# Designing a minibinder against a Pseudomonas RNase A-like domain-containing protein

Target sequence: MIEKHIGRTDAQLAQRLDAEPHIPAASTFPDRSTAELSAARALAANERRIEKFLAGKKEKTTIRHTFTQPVGTSLLNGRTDYLPASKVLLVLKKDQQKPMGYFLLTGFPEV

Starting binder sequence: MSLREAARRFLREFRRLIRELRAAGRPLSRDELELFEEKMDTFFQWLAFLTPDDDVIDEFLDLLDDFDNFDERQQQEFLRYIEEFIDEILRALD

Computed backbone of the complex, before any changes:
């Protein structure tokens, strides 16, 4: 689900913006371990919001977390410089079949 | 080209598509649905980029989840809502 945001090279980020010229940015975690750790930390940092989400009627929610160090790289639309990304955005979706009551629908680093 | 200009360009193009779909006055064809879904994904990415307010994003996600179950009247109402929302964003970018 988030695999287009894992382990992408600078050239691949540029290629994505060439193919999808309307999106705001192309971003990547450097590897799967970083993606998984960043997601786990973002989930831990948002426990109260996730509890409210699970108790409420919404089927999806967005959470964000800002790290003290970069967790990935981003190329913004119209730019040629690659920026360190210190934030992550995750979209959670409810699923009663999961032990936690939800799963990660998508996630990516952001500047 | 600045991110502000890139956002405006996309939003104006998406608004034009929505106006065409509304003017057709019928349920979206399969090709129109595929194009609309592609543009909605891009629109979501811009919303996530432009606003830190996760509650605004969550409300949009809830409306989008219902679209597959909408009848023609509900589809037209949703298209009108998205057009108005795009207009608000474009005004804020000016």
């Amino acid at each position: 689900m988030i695999e287009k945001h894992i382990g992408r090279t600078d050239a691949q980020l540029a290629q994505r913006l060439d193919a999808e010229p309307h999106i705001p940015a192309a971003s990547t975690f450097p590897d799967r371990s970083t993606a998984e750790l960043s997601a786990a930390r973002a989930l831990a940092a948002n426990e109260r919001r996730i509890e409210k989400f699970l108790a409420g009627k919404k089927e999806k929610t967005t959470i964000r977390h800002t790290f003290t160090q970069p967790v990935g790289t981003s190329l913004l639309n119209g730019r040629t410089d690659y920026l360190p990304a210190s934030k992550v955005l995750l979209v959670l979706k409810k699923d009663q079949q999961k032990p936690m009551g939800y799963f990660l629908l998508t996630g990516f680093p952001e500047v | 080209m600045s991110l502000r200009e890139a956002a405006r360009r996309f939003l104006r193009e998406f608004r034009r598509l929505i106006r065409e779909l509304r003017a057709a006055g019928r349920p979206l064809s399969r090709d129109e649905l595929e194009l609309f879904e592609e543009k909605m994904d891009t629109f979501f990415q811009w919303l996530a980029f432009l606003t830190p307010d996760d509650d605004v994003i969550d409300e949009f996600l809830d409306l989008l989840d219902d679209f597959d179950n909408f009848d023609e009247r509900q589809q037209q109402e949703f298209l009108r809502y998205i057009e108005e929302f795009i207009d608000e964003i474009l005004r804020a970018l000016d």

All structures and binding changes here are computed predictions, not experimental observations.

## 1. D58Q

Problem: Binder D58, in helix 3, forms a salt bridge with target R49, touches K58 and hydrogen-bonds to T61 and T62. How does D58Q compare with the reference, the best design so far?

Solution: The predicted effect is neutral, so the starting design remains the reference. Q58 loses the links to target R49 and T62 but keeps T61 and gains a hydrogen bond to the K60 backbone, which may compensate.

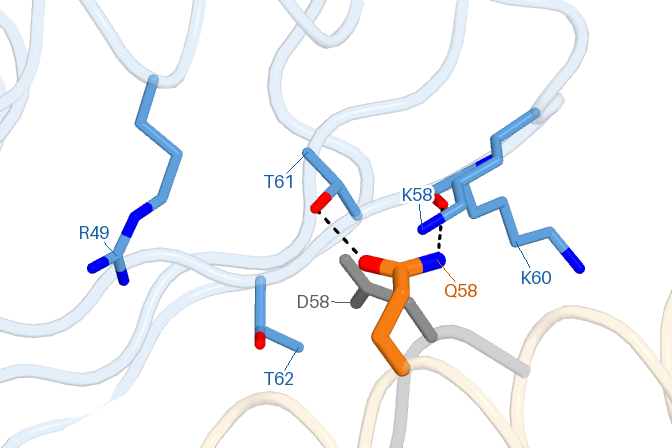
D58Q near target R49, K58, K60, T61 and T62, with the old side chain gray, the new one orange and target residues blue. In every panel, a dashed line is a polar contact in that particular model; the text goes by what most predictions agree on, which may be fewer bonds.

## 2. I57L

Problem: Binder I57, in helix 3, only grazes target T62 and R64. What does I57L do?

Solution: The predicted effect is positive, and this variant becomes the reference. L57 packs against target T62. Leucine branches farther from the backbone than isoleucine, which probably helps it reach this strand.

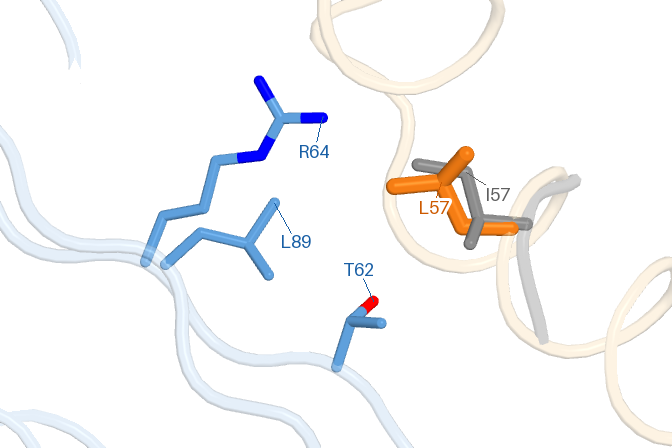
I57L near target T62, R64 and L89.

## 3. E13D

Problem: Binder E13, in helix 1, hydrogen-bonds to H22 in a target loop. What follows from shortening it with E13D?

Solution: With a neutral predicted effect, the reference stays. D13 hardly reaches target H22, suggesting that the hydrogen bond contributes little.

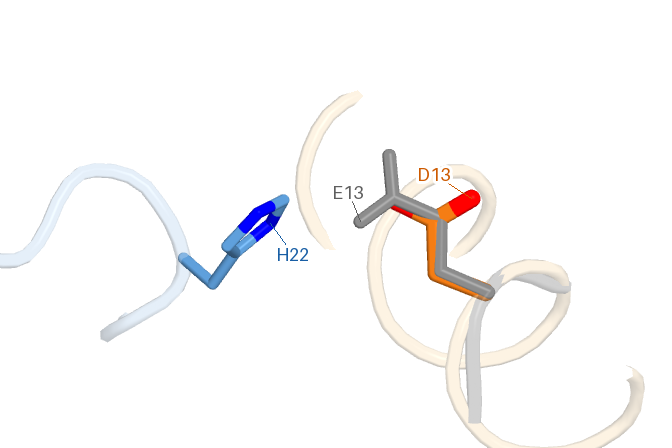
E13D beside target H22.

## 4. A48S

Problem: Binder A48, in helix 2, hydrogen-bonds through its backbone to target R64. How does A48S fare?

Solution: Its predicted effect is negative, and it is dropped. The backbone bond survives, but binder D54 shifts its packing from target R64 to R49. The added hydroxyl may disturb the fit without finding a partner.

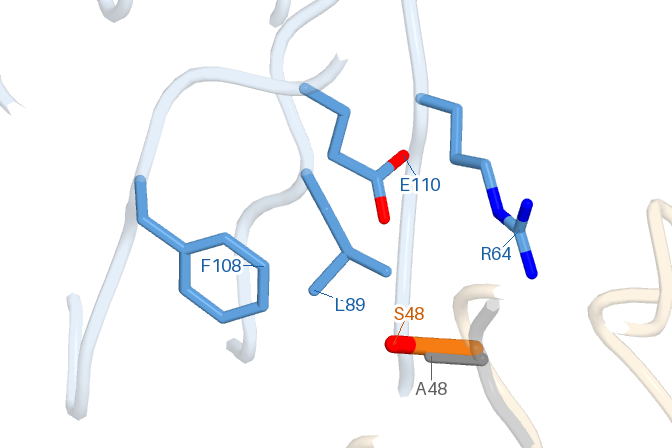
A48S near target R64, L89, F108 and E110.

## 5. L57K+E59D

Problem: In binder helix 3, L57 rests on target T62, while E59 brushes target K58. What happens with L57K+E59D?

Solution: The predicted effect is strongly negative, so neither mutation is kept. The binder can no longer be placed reliably. A lysine near target R64 may bring repulsion in place of nonpolar packing, though this pair cannot separate the two mutations.

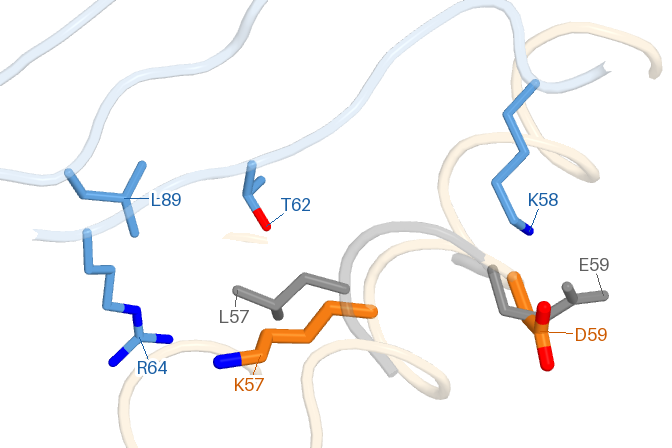
L57K+E59D laid onto the reference pose, near target K58, T62, R64 and L89.

## 6. D65S

Problem: Binder D65, in helix 3, packs and forms a salt bridge with target K60. What does D65S change?

Solution: The reference stands, as the predicted effect is neutral. S65 makes only glancing contact with target K60. The salt bridge seems dispensable, perhaps because water competes for both charges.

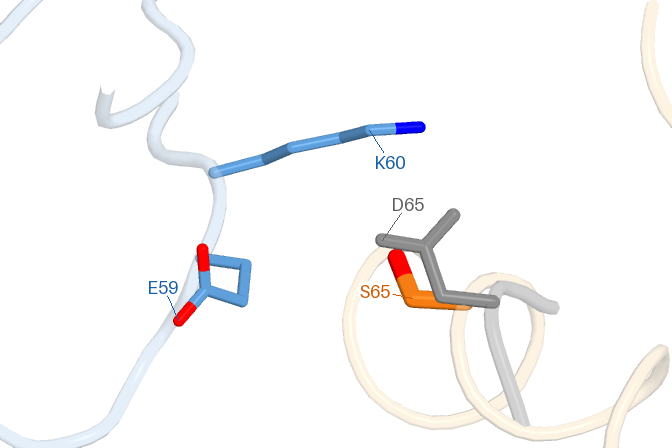
D65S near target E59 and K60.

## 7. D54L

Problem: Binder D54, in helix 3, packs and forms a salt bridge with target R64, and its backbone hydrogen-bonds to R49 and T62. How does D54L compare?

Solution: A large positive effect is predicted, making this the new reference. L54 packs against target R49, T62, I63 and R64 and keeps the backbone bond to T62. Burying leucine against these residues, whose arginines have hydrocarbon stems, probably outweighs the lost salt bridge.

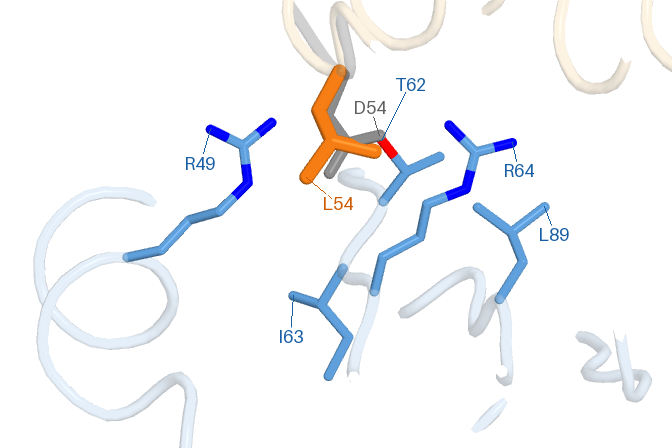
D54L among target R49, T62, I63, R64 and L89.

## 8. P52I

Problem: Binder P52, in the loop between helices 2 and 3, lightly touches target R64. What is the effect of P52I?

Solution: The predicted effect is negative, and proline stays. I52 touches the target just as lightly, but binder T51 loses its backbone hydrogen bond to target R64. Proline's rigidity may help shape the loop.

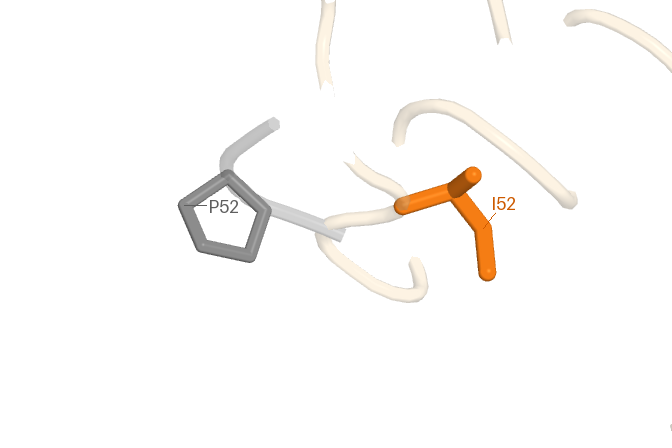
P52I with the old binder laid onto the new pose and no target residue close enough to draw.

## 9. E13Q

Problem: Binder E13 hydrogen-bonds to target H22. What happens when E13Q removes its charge?

Solution: The predicted effect is negligible, leaving the reference unchanged. The amide of Q13 still bonds to target H22, so the charge appears unnecessary.

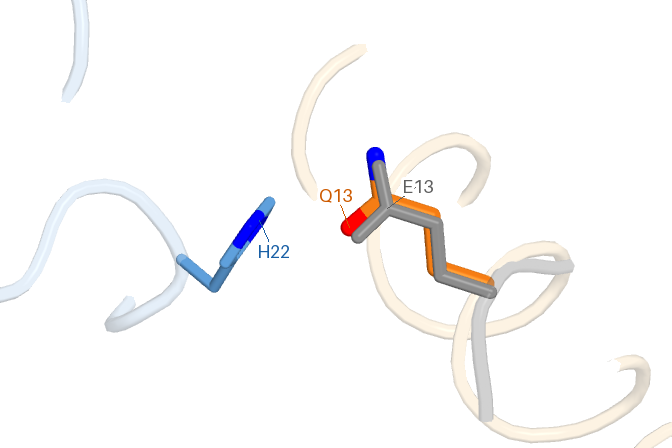
E13Q beside target H22.

## 10. E13Y

Problem: How does E13Y fare, putting an aromatic ring in place of the binder's hydrogen-bond partner for target H22?

Solution: Neutral is the predicted effect, and the mutation is not kept. Y13 packs on target H22 instead, and binder A6 meets target N77. Position 13 seems to tolerate quite different chemistries.

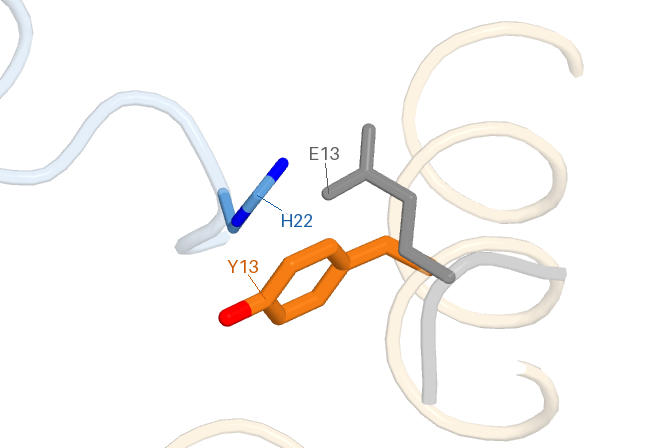
E13Y beside target H22.

## 11. F49V+D62N

Problem: Binder F49, in helix 2, lies against target P24, and binder D62, in helix 3, skims target K58. What does F49V+D62N do?

Solution: The predicted effect is positive, and both mutations enter the reference. V49 still covers target P24, while N62 packs on K58 and hydrogen-bonds to the backbone of E59 and K60. Binder L3 also reaches target P24. Unlike aspartate, asparagine can donate hydrogen bonds, and the smaller valine may let the binder settle closer, but neither mutation can be credited alone.

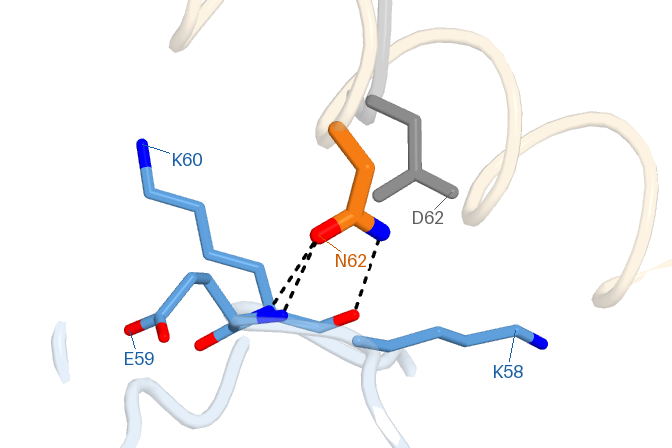
D62N near target K58, E59 and K60.

## 12. M1L

Problem: M1, at the binder's tip, brushes target loop residues N77 and G78. Does M1L matter?

Solution: The predicted effect is neutral, so methionine remains. L1 makes the same faint contacts, probably too peripheral to count.

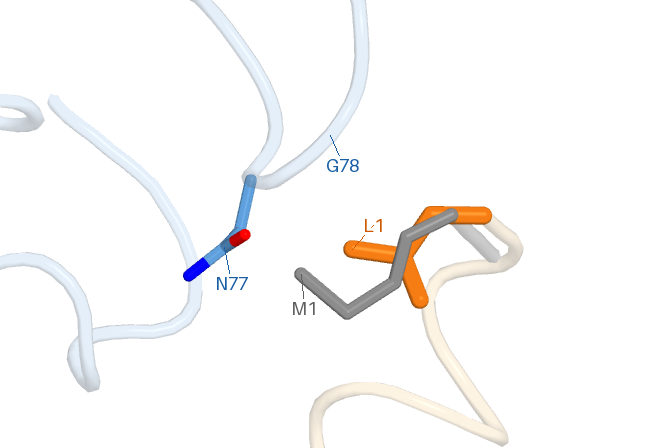
M1L near target N77 and G78.

## 13. L57S

Problem: Binder L57 packs against target T62. What follows from L57S?

Solution: The predicted effect is sharply negative, and the variant is discarded. No dependable binding arrangement emerges. Together with the isoleucine and lysine variants, this suggests the site needs a sizeable nonpolar side chain.

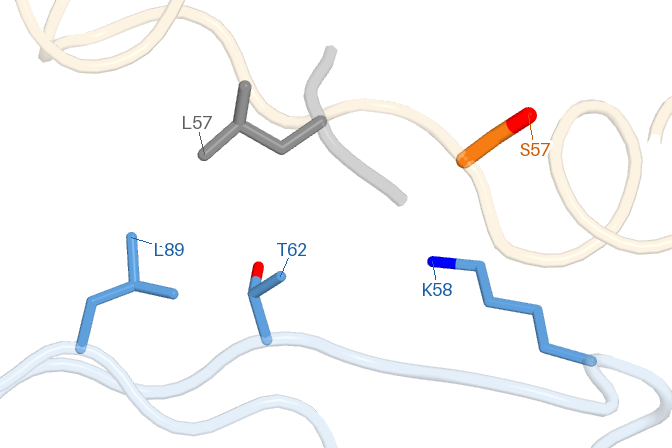
L57S laid onto the reference pose, near target K58, T62 and L89.

## 14. D58N

Problem: Binder D58 now forms salt bridges with target R49 and K58, besides hydrogen bonds to T61 and T62. How does D58N compare?

Solution: Here the predicted effect is negative, so aspartate stays. N58 keeps the threonine bonds but not the salt bridges, and binder L54 loses its backbone bond to target T62. Charge alone cannot explain this, since glutamine was tolerated in the starting design. That longer side chain may have compensated by bonding to the target K60 backbone.

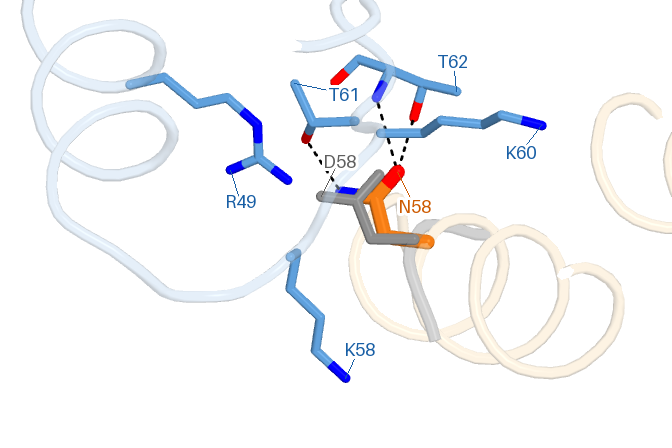
D58N near target R49, K58, K60, T61 and T62.

## 15. T51V

Problem: Binder loop residue T51 has only marginal contact with target R64 in the current reference. What does T51V do?

Solution: Its predicted effect is neutral, and the reference holds. V51 has no consistent target contact, so the threonine hydroxyl probably adds little.

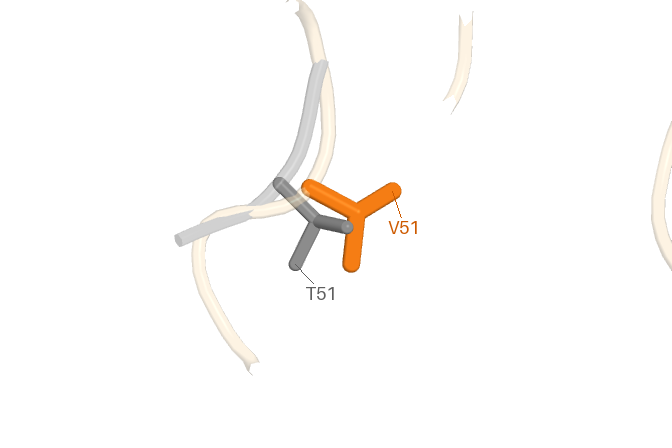
T51V, with no target residue close enough to draw.

## 16. L3F+A6Q

Problem: In binder helix 1, L3 touches target P24 and L76, and A6 touches target N77. How does L3F+A6Q fare?

Solution: The pair has a neutral predicted effect and is not adopted. Both larger residues keep the same partners. Binder F44 gains contact with target L89 and binder D55 a salt bridge with target K58, while binder E13 loses its bond to target H22. The extra bulk seems to fit without net benefit.

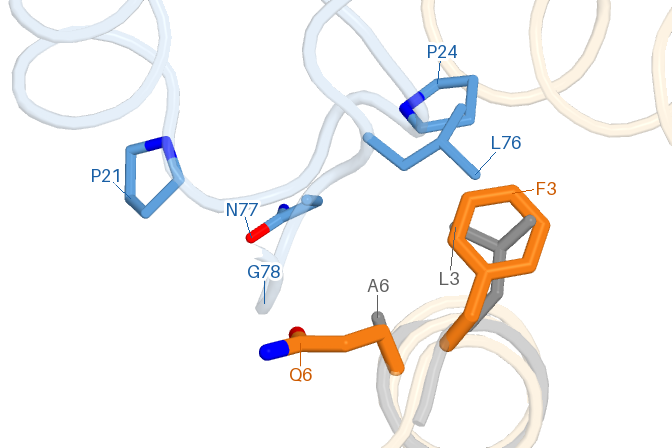
L3F+A6Q near target P21, P24, L76, N77 and G78.

## 17. D58Y

Problem: Binder D58 links target R49, K58, T61 and T62 through salt bridges and hydrogen bonds. What is the result of D58Y?

Solution: A large negative effect is predicted, and the reference is retained. Y58 merely leans on target T61, and binder L54 loses its backbone bond to target T62. The ring is probably too bulky to join a polar network that both amides partly preserved.

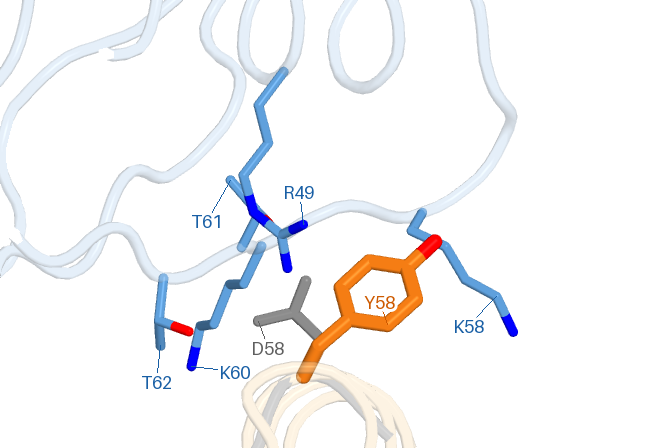
D58Y near target R49, K58, K60, T61 and T62.

## 18. Q45E+L61H

Problem: Binder Q45, in helix 2, packs on target I23 and P24, and binder L61, in helix 3, on target K60 and V91. What does Q45E+L61H do?

Solution: The predicted effect is strongly negative, and both mutations are dropped. The binder's position becomes uncertain. Each mutation adds charge or polarity against largely nonpolar surface, so either or both could be responsible.

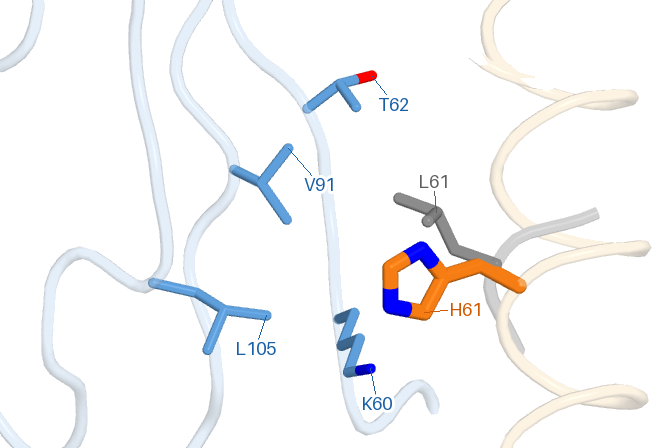
L61H laid onto the reference pose, near target K60, T62, V91 and L105.

## 19. W46V

Problem: Binder W46, in helix 2, covers target I23 and P24 and hydrogen-bonds to the H22 backbone. How does W46V compare?

Solution: Tryptophan stays, because the predicted effect is negative. V46 scarcely reaches target H22 and P24. The loss likely reflects both the missing ring surface and the missing indole NH donor.

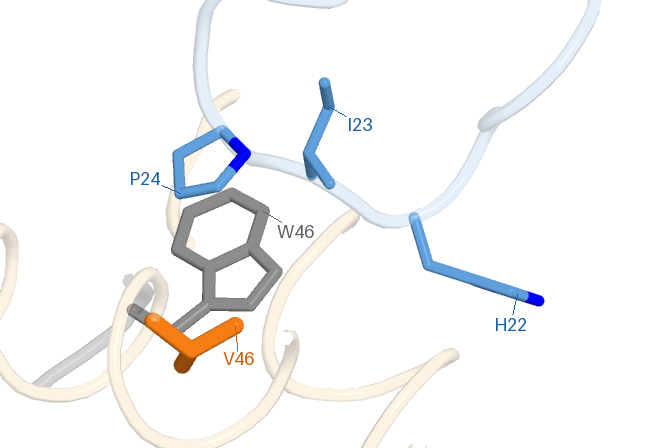
W46V near target H22, I23 and P24.

## What this target wants from a binder

The best design carries I57L+D54L+F49V+D62N and is predicted to bind far better than the starting design.

Final binder sequence: MSLREAARRFLREFRRLIRELRAAGRPLSRDELELFEEKMDTFFQWLAVLTPDLDVLDEFLNLLDDFDNFDERQQQEFLRYIEEFIDEILRALD

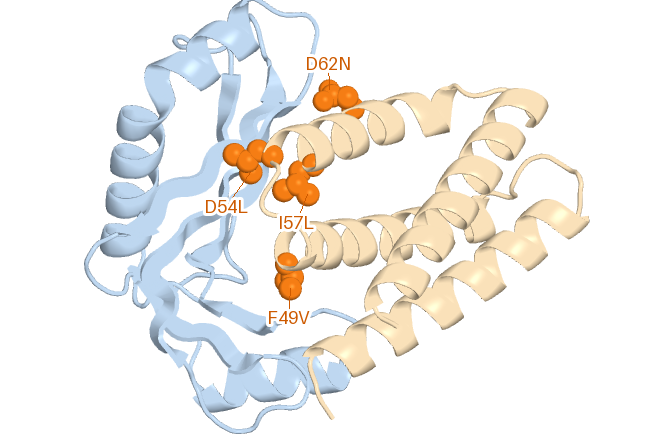
The final complex, with the target pale blue, the binder pale orange and side chains that differ from the start as orange spheres.

Along the target strand from K60 to R64, the predictions favor leucines at binder positions 54 and 57, even at the cost of a salt bridge at 54. Binder 58 suits an aspartate that joins target R49, K58, T61 and T62. At the target's H22 to P24 loop, binder 46 suits tryptophan, which both packs and donates a hydrogen bond. Binder V49 and N62 are favored as a pair, while positions 1, 13, 51 and 65 tolerate the changes tried.

The predictions argue against small polar residues, and probably positive charge, at binder 57, asparagine or a bulky ring at 58, and a small side chain at 46. They also disfavor A48S, P52I and the combination Q45E+L61H.